Target, a lipoprotein: MQRTTDMKKSLLMLILLTSCNAFADKIPNSIENLIAVFDTRTHSLESGVLSIKYSKQKLHIDAADAMFEGICTDLSMHKWKPETIKKIRLLNVSLDQGFEIDAGGAECKKTGKMTFDEARAYRQGFIKPIP

Starting nanobody binder, numbered sequentially along its chain: QVQLQESGGGLVQAGGSLRLSCAASERLSSLFAVGWFRQAPGREREFLAQIVFKGGLTYYAESVKDRTTISRDNAKNTVYLEMNNLNADDTGIYFCAASLLGFSYREERFDYWGQGTQVTVSS

Here is the predicted structure of the unmutated complex.
């Protein structure tokens, strides 16, 4: 009984460690640094979906555009693969309000040939409130 | 209303260095970011560097990143641009600019601008 319980605990510990390493998509280091300058609590990247939880209770659309623009600026300067980020999810601290951006690196690349106002209008077209 | 004033320009020998200052009329913590731009005669204004005050994050244009440093002194409400190994292509008017929200390499993101300071690199 004691041996069997110890084996199950050891196997569970090994599986948990492996699972943590195997499931996290690698966020570009520059994107990690960018996220940290906004008032955020947690973030993750899974299957091209970048999820960011803010410390604030209410996110305004200007904050969502600022994050999206920042990500696009970072791509232009650090040249990570555009497909790394395909969708961006921004949520308040309570997870009941925010924005979903059905866009990422590919859309960011397209803004490189746009004027500032064209790029802003283009980005804003992807920003939708949650709920 | 944020006022910005550049200083430290002038004549510099090729291979030399410059250190520009940008004094802000408000605490730097009330701004999101300060950037430096320059404009050579007959060319568009180009981004050089930017500091985001929360976290001290810095960004540099690829063309100058190896020889350029942006820094700040919060007590003096001042941002600095240092650039080494100057050449004739570095001649132009250098501007600092402040953003209240977000950052970009695009000049339109910046809400307040200094008047600029001339830097001339002689051979």
């Amino acid at each position: 009984m004691q041996r069997t319980t110890d084996m199950k605990k050891s196997l569970l510990m090994l599986i948990l460690l492996t699972s943590c390493n195997a499931f996290a998509d690698k966020i570009p280091n520059s994107i990690e640094n960018l996220i940290a300058v906004f008032d955020t609590r947690t973030h993750s990247l899974e299957s091209g979906v970048l999820s960011i939880k803010y410390s604030k209770q209410k996110l305004h659309i200007d904050a969502a555009d600022a994050m999206f623009e920042g990500i696009c600026t970072d791509l232009s300067m650090h040249k990570w693969k555009p497909e790394t980020i395909k969708k961006i999810r921004l949520l308040n601290v309570s997870l009941d309000q925010g924005f979903e951006i059905d866009a990422g690196g590919a859309e960011c690349k397209k803004t490189g040939k746009m004027t500032f106002d064209e790029a802003r209008a283009y980005r804003q077209g992807f920003i939708k409130p949650i709920p | 209303q944020v006022q910005l004033q550049e200083s430290g320009g002038g004549l510099v020998q090729a291979g030399g260095s410059l250190r520009l200052s940008c004094a802000a009329s408000e605490r730097l913590s009330s701004l999101f970011a300060v950037g430096w731009f320059r404009q050579a005669p007959g060319r568009e204004r180009e981004f050089l560097a930017q500091i985001v005050f929360k976290g001290g994050l810095t960004y540099y244009a690829e063309s100058v990143k190896d020889r350029t440093t942006i820094s700040r002194d919060n007590a003096k409400n001042t941002v600095y641009l240092e650039m080494n190994n100057l050449n004739a292509d570095d001649t132009g008017i250098y501007f600092c600019a402040a953003s209240l929200l977000g950052f970009s390499y695009r000049e339109e993101r910046f809400d307040y601008w200094g008047q600029g300071t001339q830097v001339t690199v002689s051979s």

All structures and changes in binding described here are computed predictions, not measurements.

Problem: Verdict on swapping Y59→F, S104→N and Y105→A together in the binder?

Solution: Strongly detrimental, by prediction, so the starting design remains the current lead. Y59 in the CDR2 loop rests against target M77 and H78, while S104 and Y105 in CDR3 graze the helix around target T73. The variant cannot be placed reliably, and no single swap can be blamed.

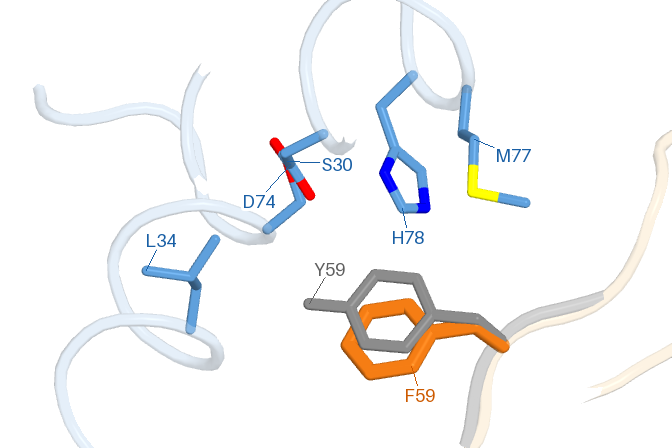
Y59→F is overlaid on the earlier pose near target D74, M77 and H78, with the old side chain gray, the new one orange and target residues blue. These views use one predicted model apiece and draw its polar contacts as dashes; a bond that most other predictions lack is treated as absent in the text.

Problem: Would the L57→I, Y59→F variant be a stronger or a weaker candidate for binding the target?

Solution: Weaker, the prediction suggests. In CDR2, I57 keeps target V37 but trades L34 for the more polar N33. F59 still meets target M77 and H78. Either isoleucine's different branching or the missing tyrosine hydroxyl could be responsible.

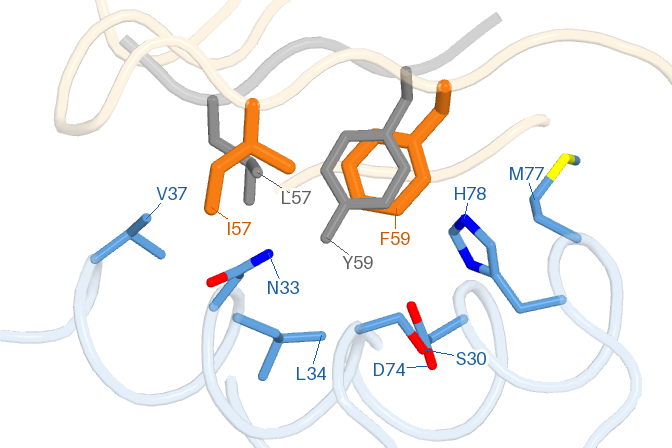
L57→I and Y59→F appear with target N33, L34, V37, M77 and H78.

Problem: Does binding to the target get worse or better with G102→A?

Solution: Most likely neither, as modelled, and the swap is not kept. This CDR3 glycine brushes target A66, while alanine finds no lasting contact. Binder F103 and S104 gain hydrogen bonds to target T73 and E69, respectively, without evident benefit.

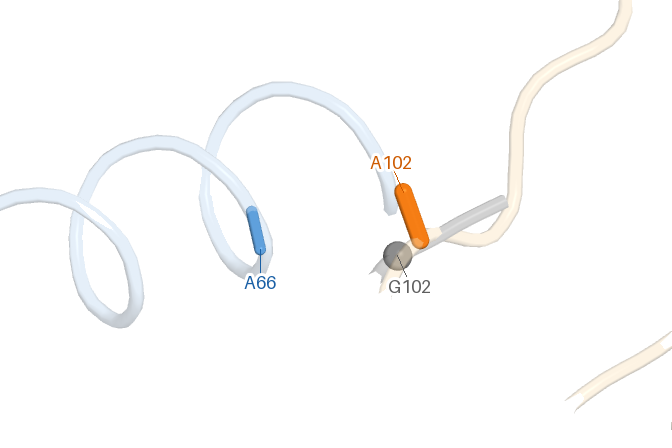
G102→A is shown beside target A66.

Problem: Verdict on R109→G?

Solution: Detrimental to predicted binding. R109 in CDR3 forms a salt bridge with target E69 and lies against target F116. Glycine loses the bridge and only skims the ring, which apparently outweighs any relief from removing a positive charge near target R123.

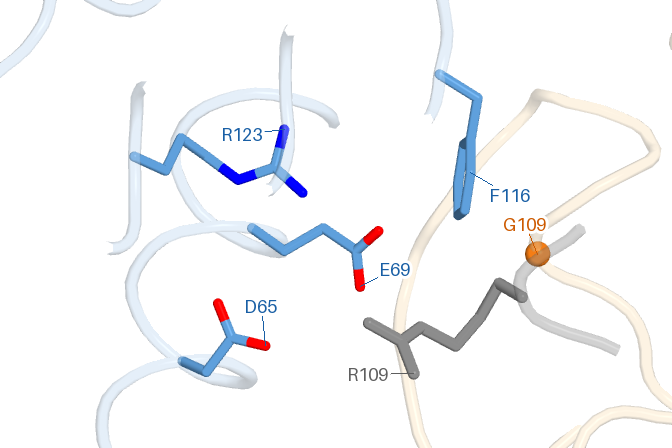
R109→G appears with target D65, E69, F116 and R123.

Problem: Would the G56→K variant be a stronger or a weaker candidate?

Solution: Stronger, it seems from the prediction, and it becomes the current lead. Neither residue at this CDR2 position touches the target consistently, so the contacts do not explain the gain.

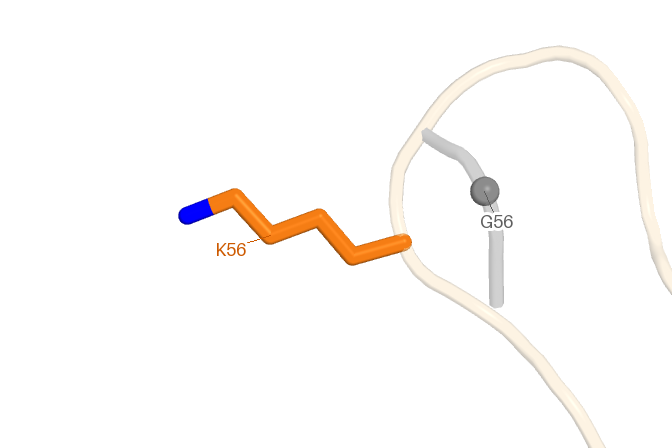
G56→K is shown with the old binder overlaid on the new pose and no target residue near enough to draw.

Problem: Does binding get worse or better with Y105→F?

Solution: Most likely worse, as computed. Both rings lie against target M77, and binder L101 even gains contact with target D62 and A66. The swap removes only a hydroxyl, which suggests that this group matters, though the contacts do not reveal how.

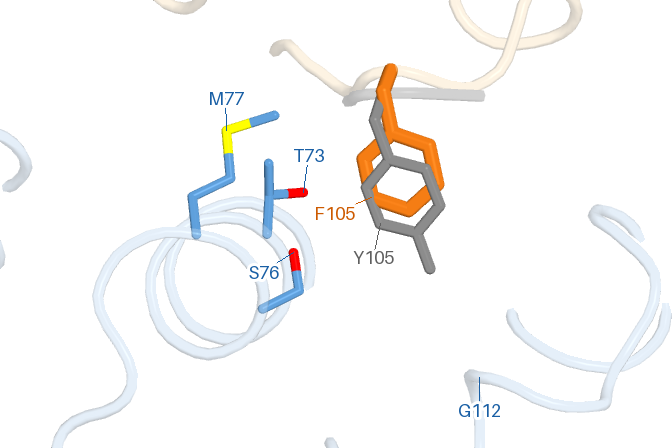
Y105→F appears with target T73, S76 and M77.

Problem: Verdict on G102→F with F103→P?

Solution: Highly beneficial, by prediction, and both swaps enter the current lead. Where glycine only grazes target A66, F102 spreads across D65, A66 and E69. P103 retains target L34 and G70, adds F38 and makes a backbone hydrogen bond to T73. Binder S104 also gains a hydrogen bond to target E69. The new aromatic ring may cover unused surface while proline stiffens CDR3, but this round cannot divide the credit.

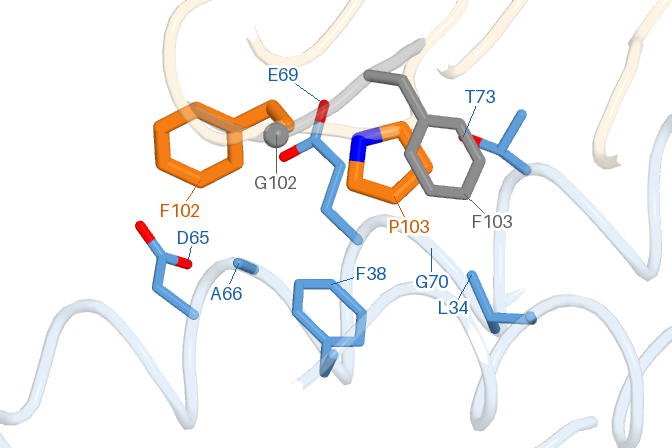
G102→F and F103→P are shown among target L34, F38, D65, A66, E69, G70 and T73.

Problem: Would Y59→L, Y105→L and R109→W make a stronger or a weaker candidate?

Solution: Far weaker, the prediction suggests, with no dependable bound pose. In the current lead, Y59 hydrogen-bonds to target D74, Y105 covers target T73 and M77, and R109 pairs with target D65 and E69. Leucine cannot supply that hydrogen bond, nor tryptophan those salt bridges, so lost polar pairing is a plausible cause.

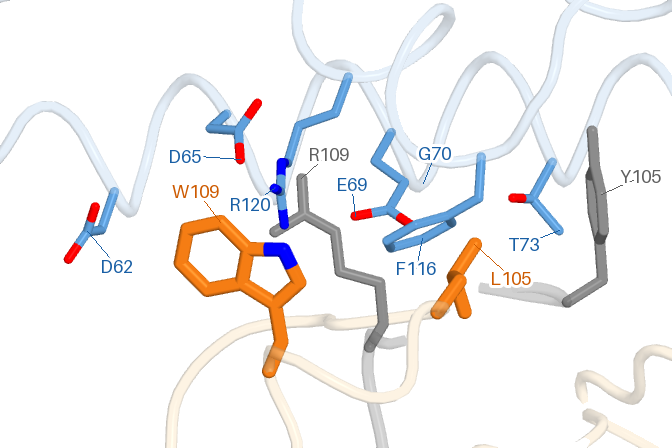
R109→W and Y105→L appear with target D65, E69, T73 and F116.

Problem: Does binding get worse or better with Y105→R?

Solution: Worse, most likely, in the model. Arginine keeps the contact with target M77 but gives up T73. A flat ring probably suits this helix surface better than a flexible, charged chain, although the earlier phenylalanine result suggests a ring alone is not enough.

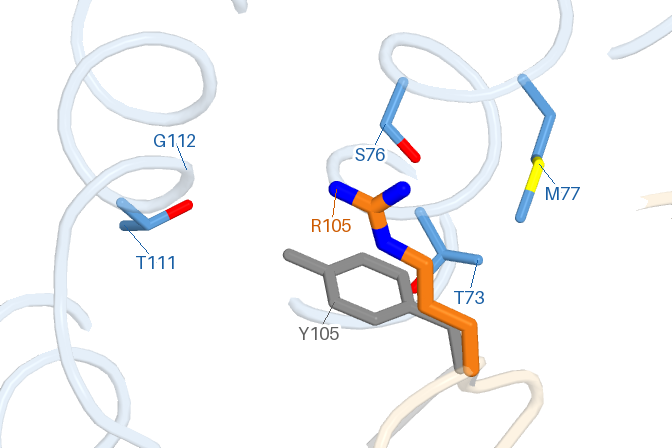
Y105→R is shown near target T73, S76 and M77.

Problem: Verdict on V52→F, L101→F and R106→Y?

Solution: Beneficial, as predicted, and all three join the current lead. F52 in CDR2 keeps valine's partner, target V37. In CDR3, F101 adds target A63 to D62 and A66. Y106 loses arginine's hydrogen bond to the backbone of target T111 but keeps the one to M114, and extends its reach from F116 to T115 and A119. Broader aromatic packing may explain the shared gain, even though binder F102 slips off target E69.

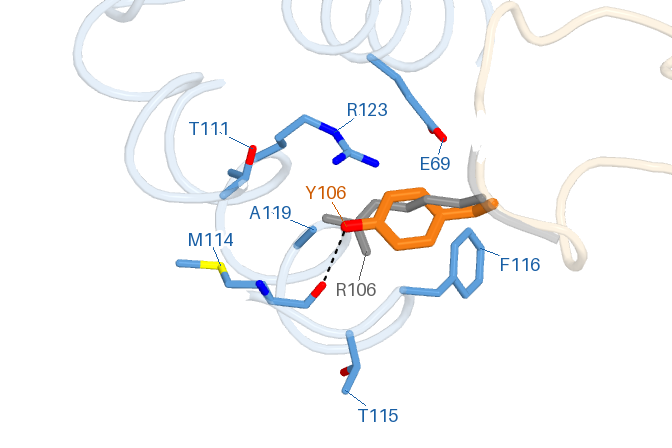
R106→Y appears with target T111, M114, T115, F116 and A119.

Problem: Would the F32→P, Y59→F, Y106→R variant be a stronger or a weaker candidate?

Solution: Much weaker, by prediction, and its placement is uncertain. The swaps remove the CDR1 ring that meets target V37 and F38, the hydroxyl suited to target D74, and the ring beside target F116. Any of these losses could matter, and proline might also distort CDR1.

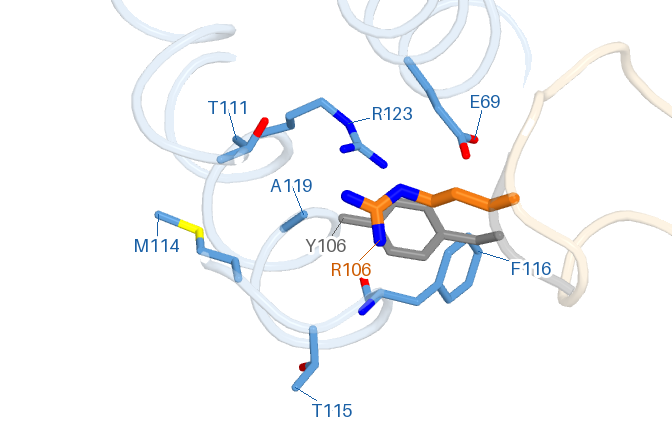
Y106→R is shown near target M114, T115, F116 and A119.

Problem: Does binding get worse or better with S104→Y and R109→P?

Solution: Most likely far worse, with no convincing complex predicted. Both original residues engage target E69, serine through a hydrogen bond and arginine through a salt bridge. Tyrosine may crowd that spot, while proline removes the charge and constrains the backbone.

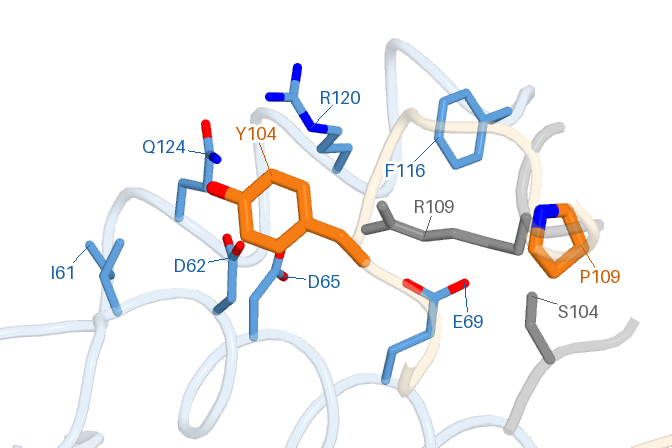
S104→Y and R109→P are overlaid on the earlier pose near target D65, E69 and F116.

Problem: Verdict on K56→T, F102→L and R109→H?

Solution: Strongly detrimental in the model. Position 56 only brushes target N33 either way. L102 keeps target A66 but loses D65, and H109 offers a hydrogen bond to target E69 in place of salt bridges to D65 and E69. Binder Y106 also loses its hold on target M114, T115 and A119. Reduced packing and weaker charge pairing may both contribute.

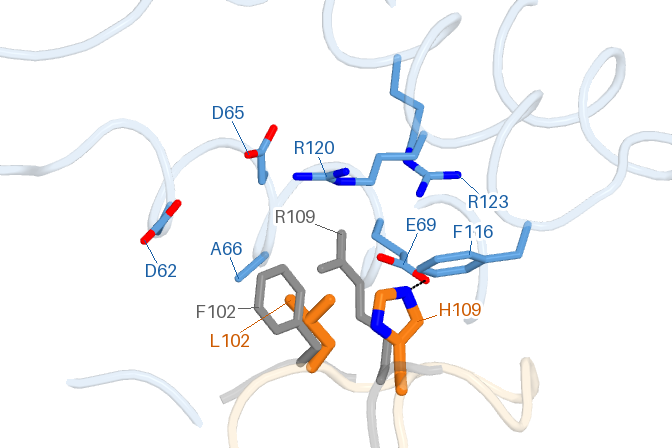
R109→H and F102→L appear with target D65, A66, E69 and F116.

Problem: Would the R109→V variant be a stronger or a weaker candidate?

Solution: Far weaker, the computation suggests, and no trustworthy pose emerges. Short, uncharged valine cannot form arginine's salt bridges with target D65 and E69. Like the glycine round, this single swap points to a need for reach and positive charge here.

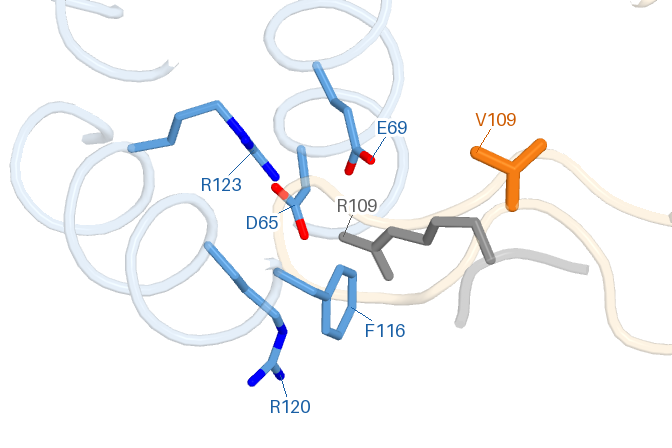
R109→V is overlaid on the earlier pose beside target D65, E69, F116 and R123.

Problem: Does binding get worse or better with K54→N, K56→G and F102→G?

Solution: Much worse, according to the prediction. N54 in CDR2 still meets target V37 but loses lysine's hydrogen bond to the backbone of target F38. G56 no longer grazes target N33, and G102 leaves target D65 and only skims A66. Both glycines reverse swaps from earlier gains, so the cost of N54 itself is unclear.

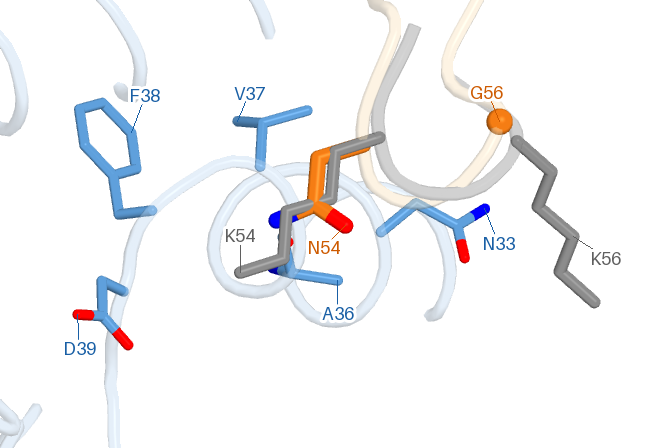
K54→N and K56→G are shown with target N33, V37, F38 and D39.

Problem: Verdict on F32→S, K54→R and S104→G?

Solution: Highly detrimental, as computed. R54 exchanges the hydrogen bond to target F38 for a salt bridge with D39. However, S32 loses most of the ring's contact with target V37 and F38, G104 loses the hydrogen bond to target E69, and binder P103 loses its bond to target T73. The new salt bridge apparently cannot compensate.

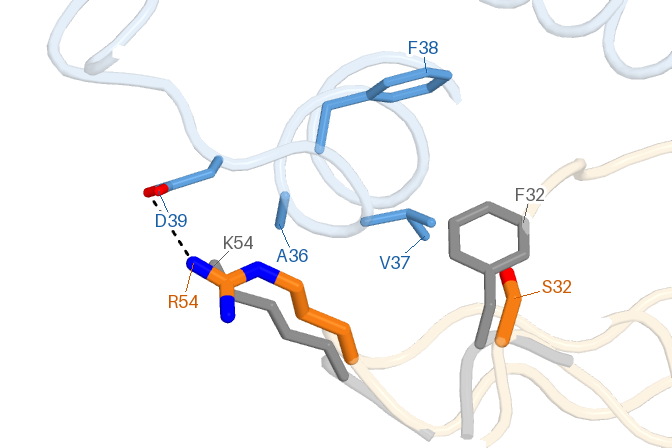
K54→R and F32→S appear with target V37, F38 and D39.

Problem: Would the P103→L variant be a stronger or a weaker candidate?

Solution: Weaker, it seems from the model. Leucine preserves contact with target L34 and G70 and the backbone hydrogen bond to T73, but loses F38 and A66. Proline's compact ring and restricted backbone may fit here better than a larger hydrophobic side chain.

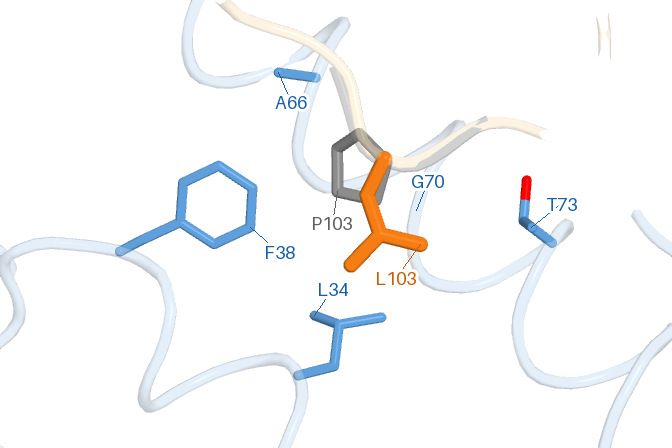
P103→L is shown among target L34, F38, A66, G70 and T73.

Problem: Does binding get worse or better with Y106→G?

Solution: Most likely far worse, by prediction. Tyrosine hydrogen-bonds to the backbone of target M114 and lies against T115, F116 and A119, whereas glycine sustains none of this. Binder P103 also loses its bond to target T73, hinting that the disturbance spreads along CDR3.

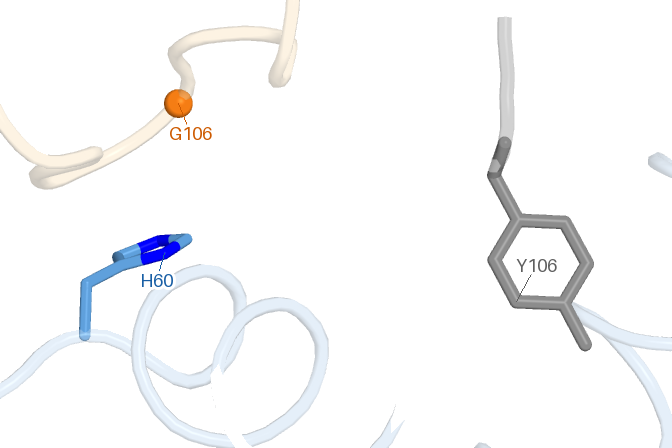
Y106→G is shown with target H60, the old binder overlaid on the new pose.

The best design overall carries V52→F, G56→K, L101→F, G102→F, F103→P and R106→Y, and is predicted to bind far better than the start.

Final sequence: QVQLQESGGGLVQAGGSLRLSCAASERLSSLFAVGWFRQAPGREREFLAQIFFKGKLTYYAESVKDRTTISRDNAKNTVYLEMNNLNADDTGIYFCAASLFFPSYYEERFDYWGQGTQVTVSS

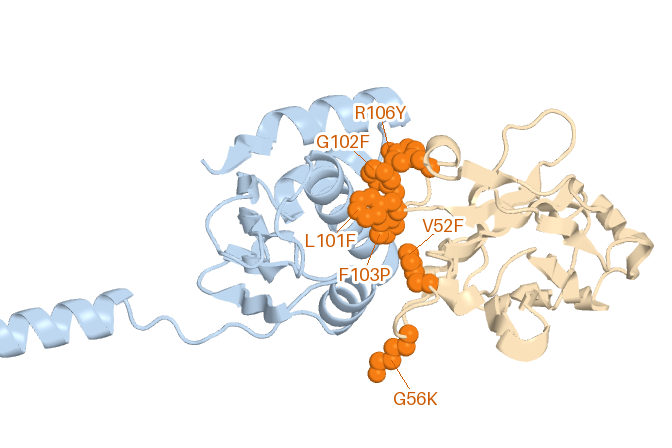
The final complex is shown with the target pale blue, the binder pale orange and the side chains that differ from the start as orange spheres.

Against this target, the predictions favor a CDR3 that combines aromatic packing with specific polar bonds. Single swaps give the clearest support to four binder residues: long, positive R109 at target D65 and E69; Y106 against target F116 and the M114 backbone; compact P103 by target L34 and F38; and Y105, hydroxyl included, on target M77. Binder K56 is also favored, for reasons the contacts leave open.

Evidence from combined swaps is less certain. It favors aromatic F101 and F102 over target A66, small, polar S104 at target E69, and Y59 at target D74, with F32, F52, K54 and L57 around target V37. The predictions argue against removing the charge at binder position 109, stripping the ring from 106, dropping interface tyrosine hydroxyls, or giving up established packing and hydrogen bonds for a new salt bridge.